Engineer: A lysine just past a glycine-rich loop marks this site on HrtA, a putative hemin import ATP-binding protein from the Terrabacteria group.

The target is: MSVIEFKNVNKYFGSGSAKVHALKDINFSADKGEFVLILGPSGSGKSTFLTIAGNILSPSSGSVLINGKEIATYSNKEREQLRLEQIGFVLQAHNLVPYLTLKEQFELVDRVKKTGNLSSADLERLLAHLEIAELKDKYPNELSGGQSQRAAIARALYTDPEIILADEPTAALDSQRVKKVGTILQVLAKQQNKAVITVTHDLRLIEQADKIYELTDGQLVQKK

The starting 93-residue minibinder is: MSISEGYKIFEAFKNDFQREVYKIALRYEKEDSTDEVKEKIFLEWENLFKERVKEASKTLKEFSPEDQKKLSDFYLSALEEVIITAAYEFLAR

The two are predicted to dock like this:
Amino acid sequence: MSVIEFKNVNKYFGSGSAKVHALKDINFSADKGEFVLILGPSGSGKSTFLTIAGNILSPSSGSVLINGKEIATYSNKEREQLRLEQIGFVLQAHNLVPYLTLKEQFELVDRVKKTGNLSSADLERLLAHLEIAELKDKYPNELSGGQSQRAAIARALYTDPEIILADEPTAALDSQRVKKVGTILQVLAKQQNKAVITVTHDLRLIEQADKIYELTDGQLVQKK
Amino acid sequence: MSISEGYKIFEAFKNDFQREVYKIALRYEKEDSTDEVKEKIFLEWENLFKERVKEASKTLKEFSPEDQKKLSDFYLSALEEVIITAAYEFLAR
Repeated sequence: MSVIEFKNVNKYFGSGSAKVHALKDINFSADKGEFVLILGPSGSGKSTFLTIAGNILSPSSGSVLINGKEIATYSNKEREQLRLEQIGFVLQAHNLVPYLTLKEQFELVDRVKKTGNLSSADLERLLAHLEIAELKDKYPNELSGGQSQRAAIARALYTDPEIILADEPTAALDSQRVKKVGTILQVLAKQQNKAVITVTHDLRLIEQADKIYELTDGQLVQKK
Repeated sequence: MSISEGYKIFEAFKNDFQREVYKIALRYEKEDSTDEVKEKIFLEWENLFKERVKEASKTLKEFSPEDQKKLSDFYLSALEEVIITAAYEFLAR
């Protein structure tokens, strides 16, 4: 049912008087086929939410489940493999390897994840859909910000993950480009049956999302 | 002081924060990648985040209230993105 779920998740950092309650009794879920939007201002707990959803950090209390299995039962190696196989990250910084062409970004992924990546035909269709198929021999510094973003989306999808975590994927885009990115995210959710979770302050994505949460001071409230 | 000059100043603050975030991560590069080590690193990053936000408040006061909000939003978002990127780069192993 849900591909990712938080049950009463809390996250603390530090101890004593310096203790920070970064996430406060969080309940959250995303199903395959859903485009989920998490809206929050800076300092709301977005980074902590993403690192726990991405299985980088463990909750202090509560449960995080991936495909119904509690991640607390995973070893460090199993969590690393889960991230590699099941979670695609789309970061605002894009994080493309600057000395590799777009094509070489995918070849690098092949060296880390040996099987289960998109076929050449599926990758070509993805790059065409993202309007970057003609850019395969370009380096990141030869791409526009929007092209770099779409390249980062393509790399996140190359491992064929079930969960896409996107951090501010529409930052610095005009409304037409925001709508285009929102449509891409909707298609990933609906057509490829993925759980697409976008953390942002960009209200222009609201009409395209299936679920909407608001994150404020570590508290998450479902709004749609 | 102009909003354009403000963005340049706070971008420089963000770049310095990024360098310190990476220095913190590199101090632990030879440690085992346990949850305990990851939490120590993330705690140091969050403490640095809080310290830098506090320091920036003094500089923010040199701007109009409207510009203070724009610059603060920019800065906090940029620092959070630095932490998320670093977590992916250093802690996701």

Analyst: Every structure and outcome here comes from computation, not experiment. Each step mutates the baseline, the best design so far.

Engineer: Compare phenylalanine in place of Lys50 with the baseline: which is predicted to bind more tightly?

Analyst: Neither; they look equivalent. This helix 2 lysine only grazes the target's Val20, and phenylalanine finds no lasting partner.

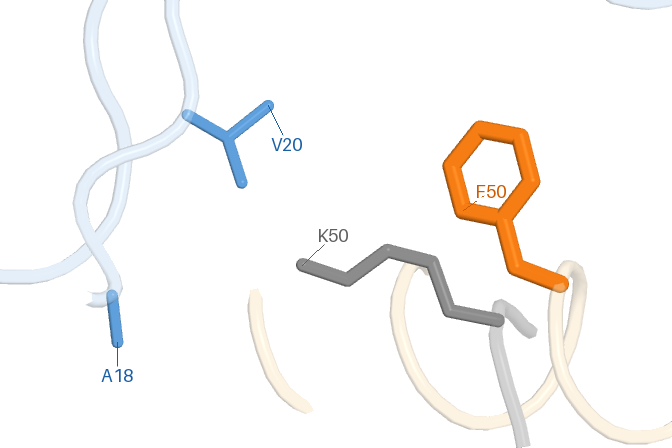
Phenylalanine (orange) in place of Lys50 (gray), with target Ala18 and Val20 (blue). Here and below, any dashes link polar atoms that lie close in one sampled model; the text goes by what most predictions agree on, which may be fewer bonds.

Engineer: Will glutamate in place of Tyr88 engage the target more strongly?

Analyst: No, about as strongly, by prediction. On helix 3, tyrosine lies against target Phe89 and Leu91. Glutamate keeps only Phe89, so the ring seems dispensable.

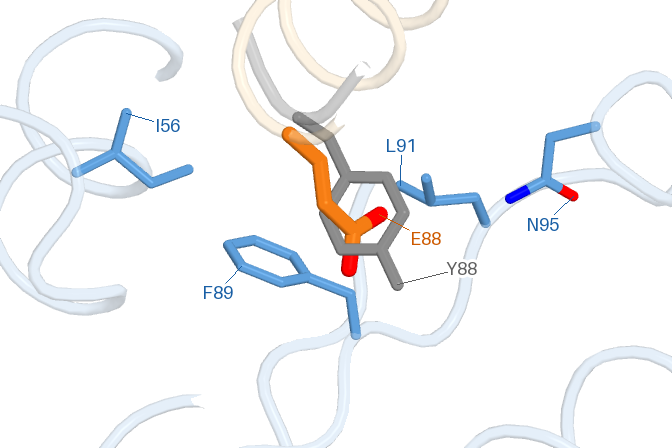
Glutamate in place of Tyr88, with target Phe89 and Leu91.

Engineer: With alanine in place of Glu80, would you expect a stronger or weaker binder?

Analyst: Far weaker, as modelled. This helix 3 glutamate rests on target Ser42 and hydrogen-bonds to the backbone of Gly43. Such loops typically cradle phosphate, which may explain why a carboxylate suits it. The alanine variant cannot be placed reliably.

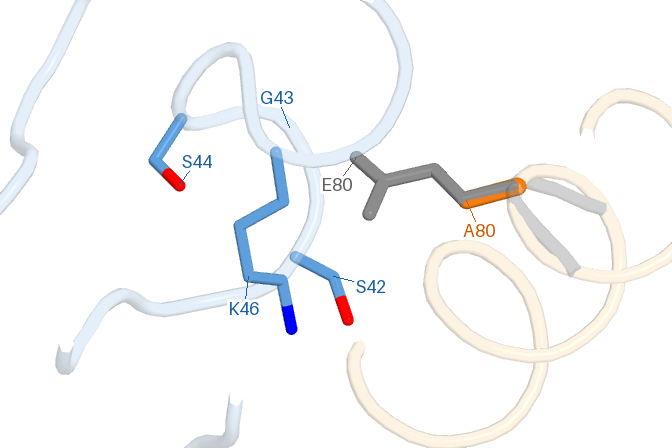
Alanine in place of Glu80, overlaid on the baseline pose, with target Ser42, Gly43 and Lys46.

Engineer: Would glutamine in place of Phe42 bind better or worse?

Analyst: Far worse, the prediction says, with no dependable docking arrangement. The ring reaches from helix 2 to target Phe13, Thr51 and Leu57, a largely nonpolar patch that probably suits an amide poorly.

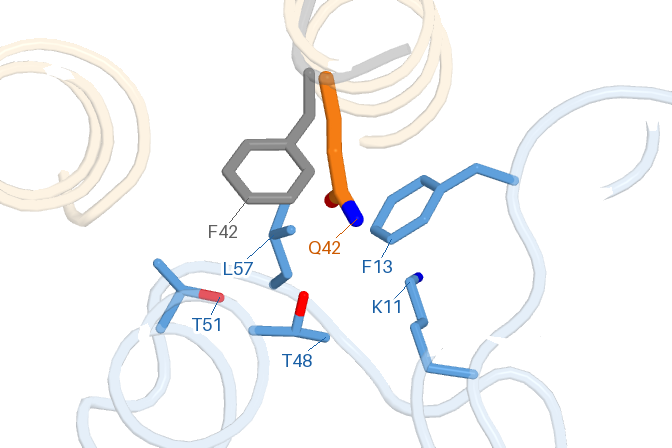
Glutamine in place of Phe42, overlaid on the baseline pose, with target Phe13, Thr51 and Leu57.

Engineer: Would aspartate in place of Glu39 help or hurt?

Analyst: It helps predicted binding greatly and becomes the baseline. The shorter acid on helix 2 keeps the salt bridge to target Lys11 and adds packing against Phe13, while binder Lys38 gains a hydrogen bond to the backbone of target Ile56. The shorter reach may allow a closer fit.

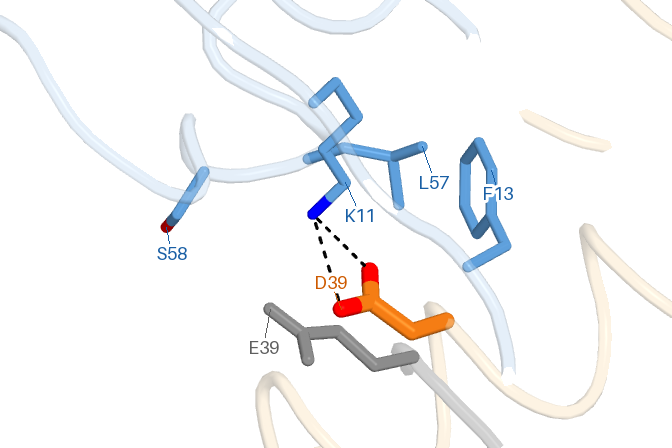
Aspartate in place of Glu39, with target Lys11 and Phe13.

Engineer: True or false: serine in place of Glu81 boosts computed affinity.

Analyst: True, computed affinity rises, and serine is carried forward. The helix 3 glutamate hydrogen-bonds to the backbone of target Gln92 but sits near the negative Asp167. Serine hydrogen-bonds to both residues, plausibly trading repulsion for attraction. Binder Glu46 also gains a hydrogen bond to target Ser47.

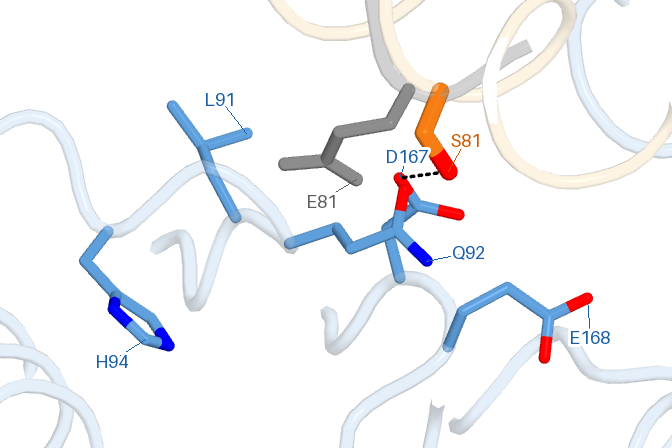
Serine in place of Glu81, with target Gln92 and Asp167.

Engineer: Which should bind more tightly, leucine in place of Ala92 or the baseline?

Analyst: The baseline is predicted to. Both side chains, in the binder's terminal loop, touch target Ile56 and Arg83. The variant even adds contacts elsewhere, so the contacts leave this loss unexplained.

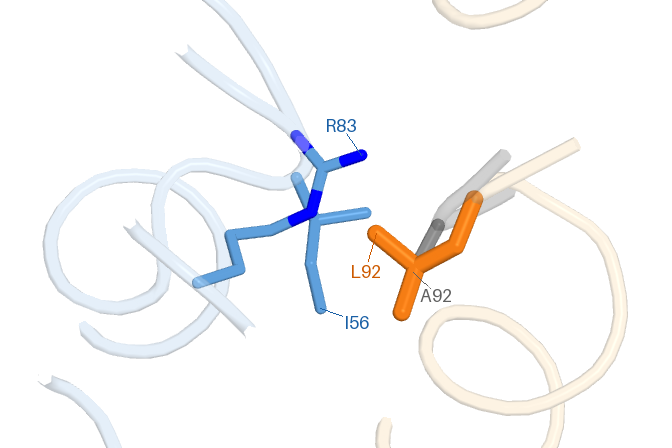
Leucine in place of Ala92, with target Ile56 and Arg83.

Engineer: Will glycine in place of Glu46 give a stronger hold?

Analyst: No, the modelled hold is similar. Helix 2 loses its hydrogen bond to target Ser47, while the backbone of binder Ala92 gains one to target Arg83.

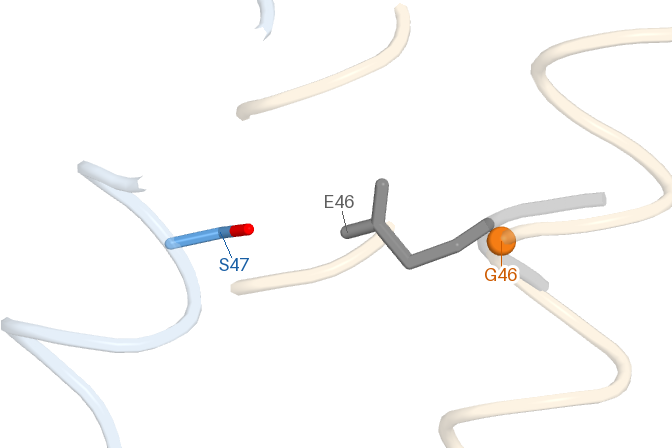
Glycine in place of Glu46, with target Ser47.

Engineer: If a step puts phenylalanine in place of Tyr88, is the binder stronger or weaker?

Analyst: Comparable, by prediction. Without its hydroxyl, the ring keeps target Phe89 and exchanges Leu91 for Ile56, one nonpolar neighbor for another.

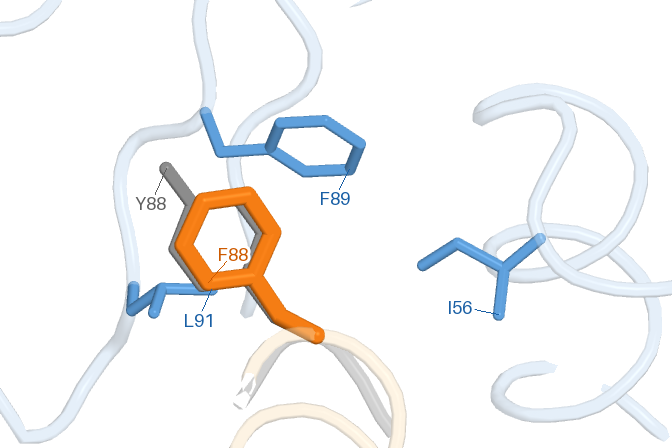
Phenylalanine in place of Tyr88, with target Ile56, Phe89 and Leu91.

Engineer: Would histidine in place of Glu89 bind better or worse than the baseline?

Analyst: Expected binding is about the same. Either residue hydrogen-bonds from helix 3 to target Asn95, and histidine's extra packing there brings no evident benefit.

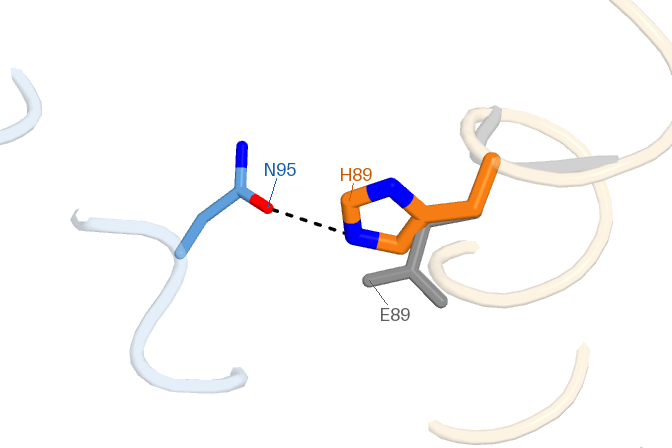
Histidine in place of Glu89, with target Asn95.

Engineer: Does threonine in place of Glu46 help or hurt the modelled interaction?

Analyst: Neither, really. As with glycine, the bond to target Ser47 goes and binder Ala92 gains one to target Arg83. Both steps suggest that this glutamate is optional.

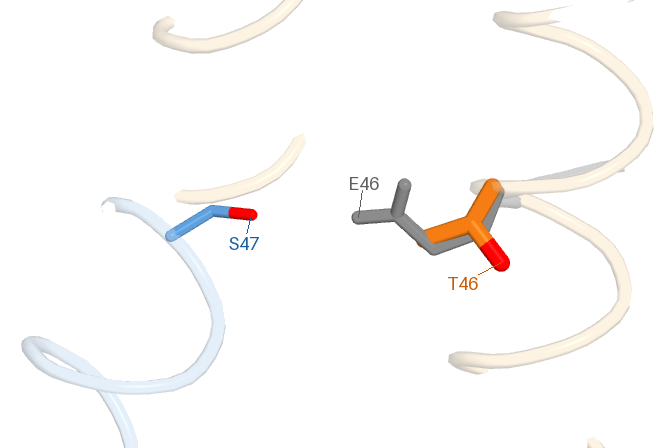
Threonine in place of Glu46, with target Ser47.

Engineer: True or false: phenylalanine in place of Leu91 raises predicted affinity.

Analyst: False; predicted affinity falls. The helix 3 leucine just brushes target Ile56 and Leu57, and phenylalanine presses against both. However, binder Asp35 loses its salt bridge to target Arg79, and binder Phe42 loses target Thr48. The bulk may be nudging helix 2 out of position.

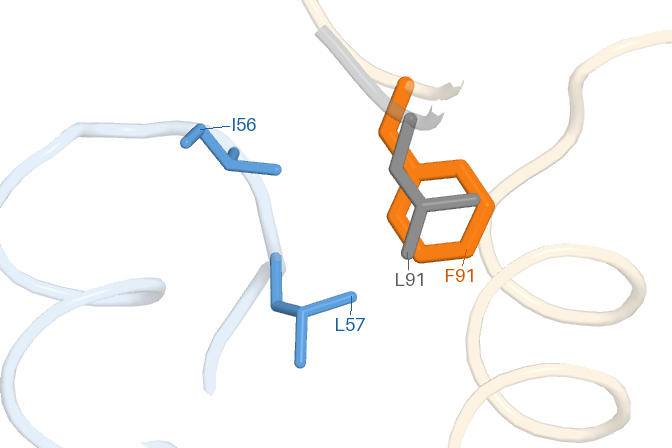
Phenylalanine in place of Leu91, with target Ile56 and Leu57.

Engineer: Compare asparagine in place of Leu43 with the baseline: which is modelled as tighter?

Analyst: They look equivalent. Both side chains meet target Phe13 from helix 2, so that contact apparently tolerates polarity. Binder Lys38 loses its hydrogen bond to target Ile56 at no clear net cost.

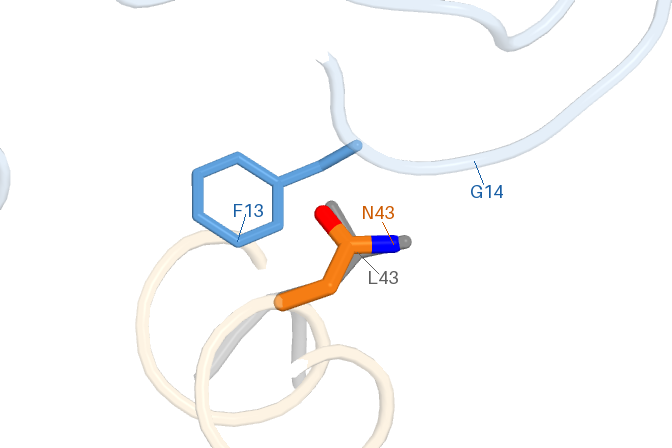
Asparagine in place of Leu43, with target Phe13 and Gly14.

Engineer: Will glycine in place of Leu76 let the binder engage more strongly?

Analyst: Yes, more strongly in the prediction, and it joins the baseline. Leucine on helix 3 leans on target Ser42, which glycine hardly reaches. Binder Phe49 now settles against target Ser42 and Gly43, so removing the side chain may make room for that ring.

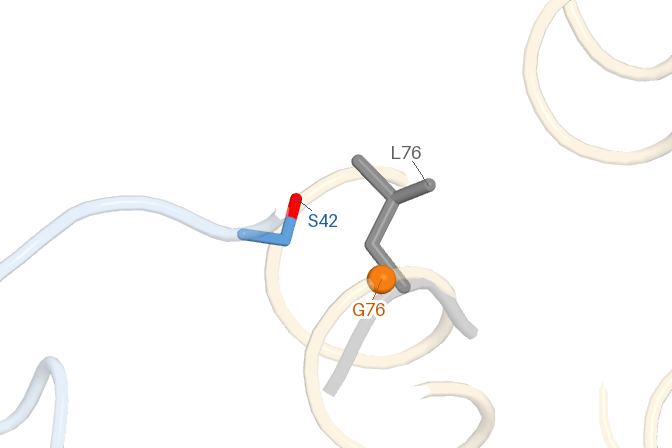
Glycine in place of Leu76, with target Ser42.

Engineer: With tyrosine in place of Ser33, is expected binding stronger or weaker?

Analyst: Comparable to before. This loop serine's backbone hydrogen-bonds to target Asn76, while tyrosine makes no persistent contact, suggesting the bond matters little.

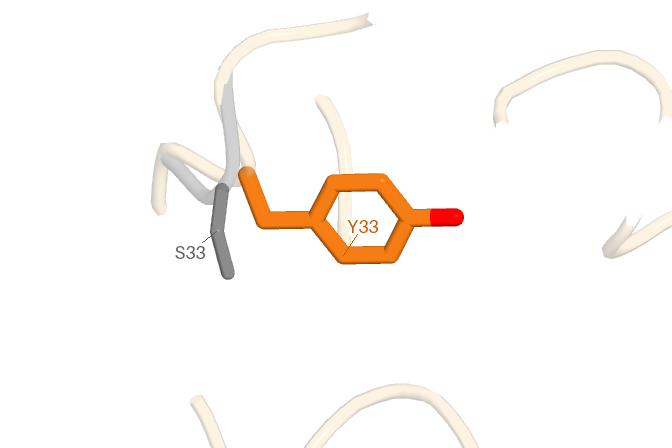
Tyrosine in place of Ser33, with no target residue near enough to draw.

Engineer: Would valine in place of Glu80 bind better or worse?

Analyst: Far worse, as computed. In this baseline, glutamate forms a salt bridge with target Lys46 besides engaging Ser42 and Gly43. Valine holds none of these, and the binder shifts. Like alanine, it lacks the charge and hydrogen bonding this site appears to need.

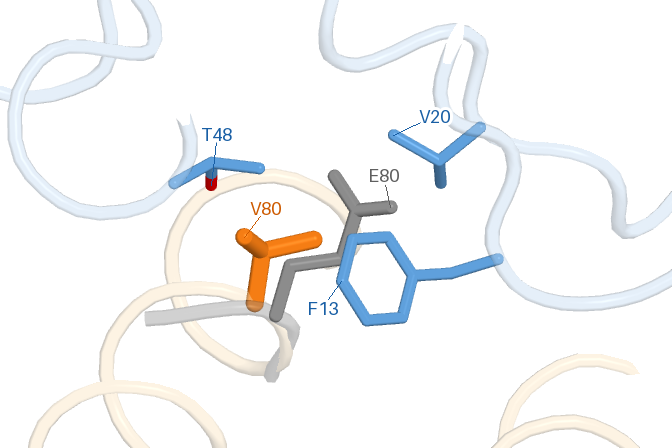
Valine in place of Glu80, with the old binder overlaid on the new pose and target Phe13, Val20 and Thr48 drawn.

Engineer: Would valine in place of Ile84 help or hurt?

Analyst: Neither; predicted binding stays level. Though one carbon smaller, valine still reaches target Ser47, Leu50 and Asp167 from helix 3.

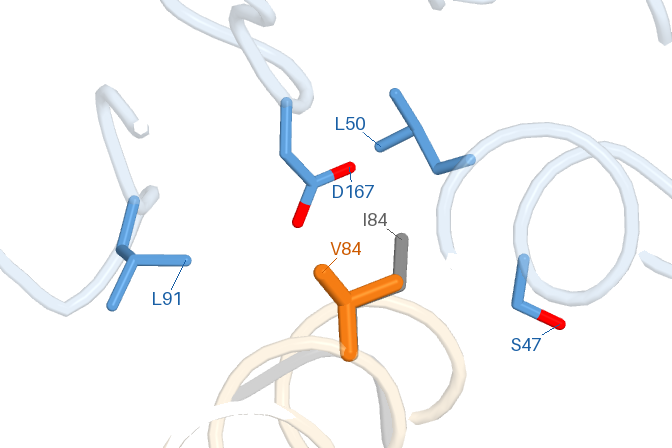
Valine in place of Ile84, with target Ser47, Leu50 and Asp167.

Engineer: Which design ranks best overall?

Analyst: The one carrying Asp39, Gly76 and Ser81, predicted to bind far better than the start, with a confidently modelled interface.

Its sequence is: MSISEGYKIFEAFKNDFQREVYKIALRYEKEDSTDEVKDKIFLEWENLFKERVKEASKTLKEFSPEDQKKLSDFYGSALESVIITAAYEFLAR

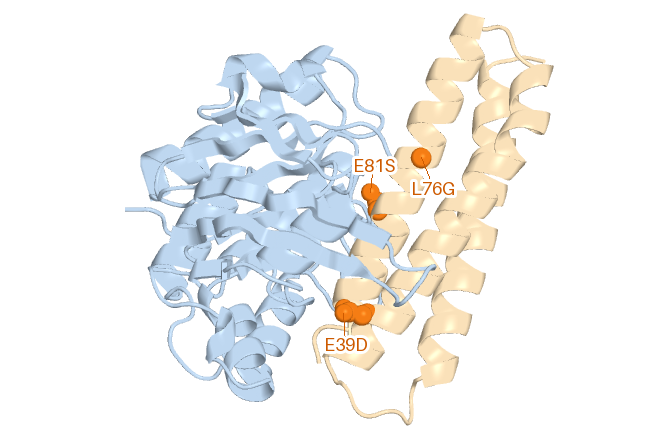
The final complex, with the target pale blue, the binder pale orange and the changed side chains as orange spheres.

Engineer: What does this target want from a binder?

Analyst: The predictions favor two anchors: glutamate at binder position 80, facing the target's glycine-rich loop and Lys46, and phenylalanine at 42, against target Phe13, Thr51 and Leu57. Around them, they favor smaller residues: a short acid at 39 for target Lys11, a neutral hydrogen-bonding side chain at 81 for target Gln92 and Asp167, and glycine at 76.

They disfavor nonpolar replacements at binder position 80, an amide at 42, glutamate at 81, and added bulk at 91 or 92. Binder positions 33, 43, 46, 50, 84, 88 and 89 tolerate the mutations tried, so a contact alone is weak evidence that a residue carries the interface.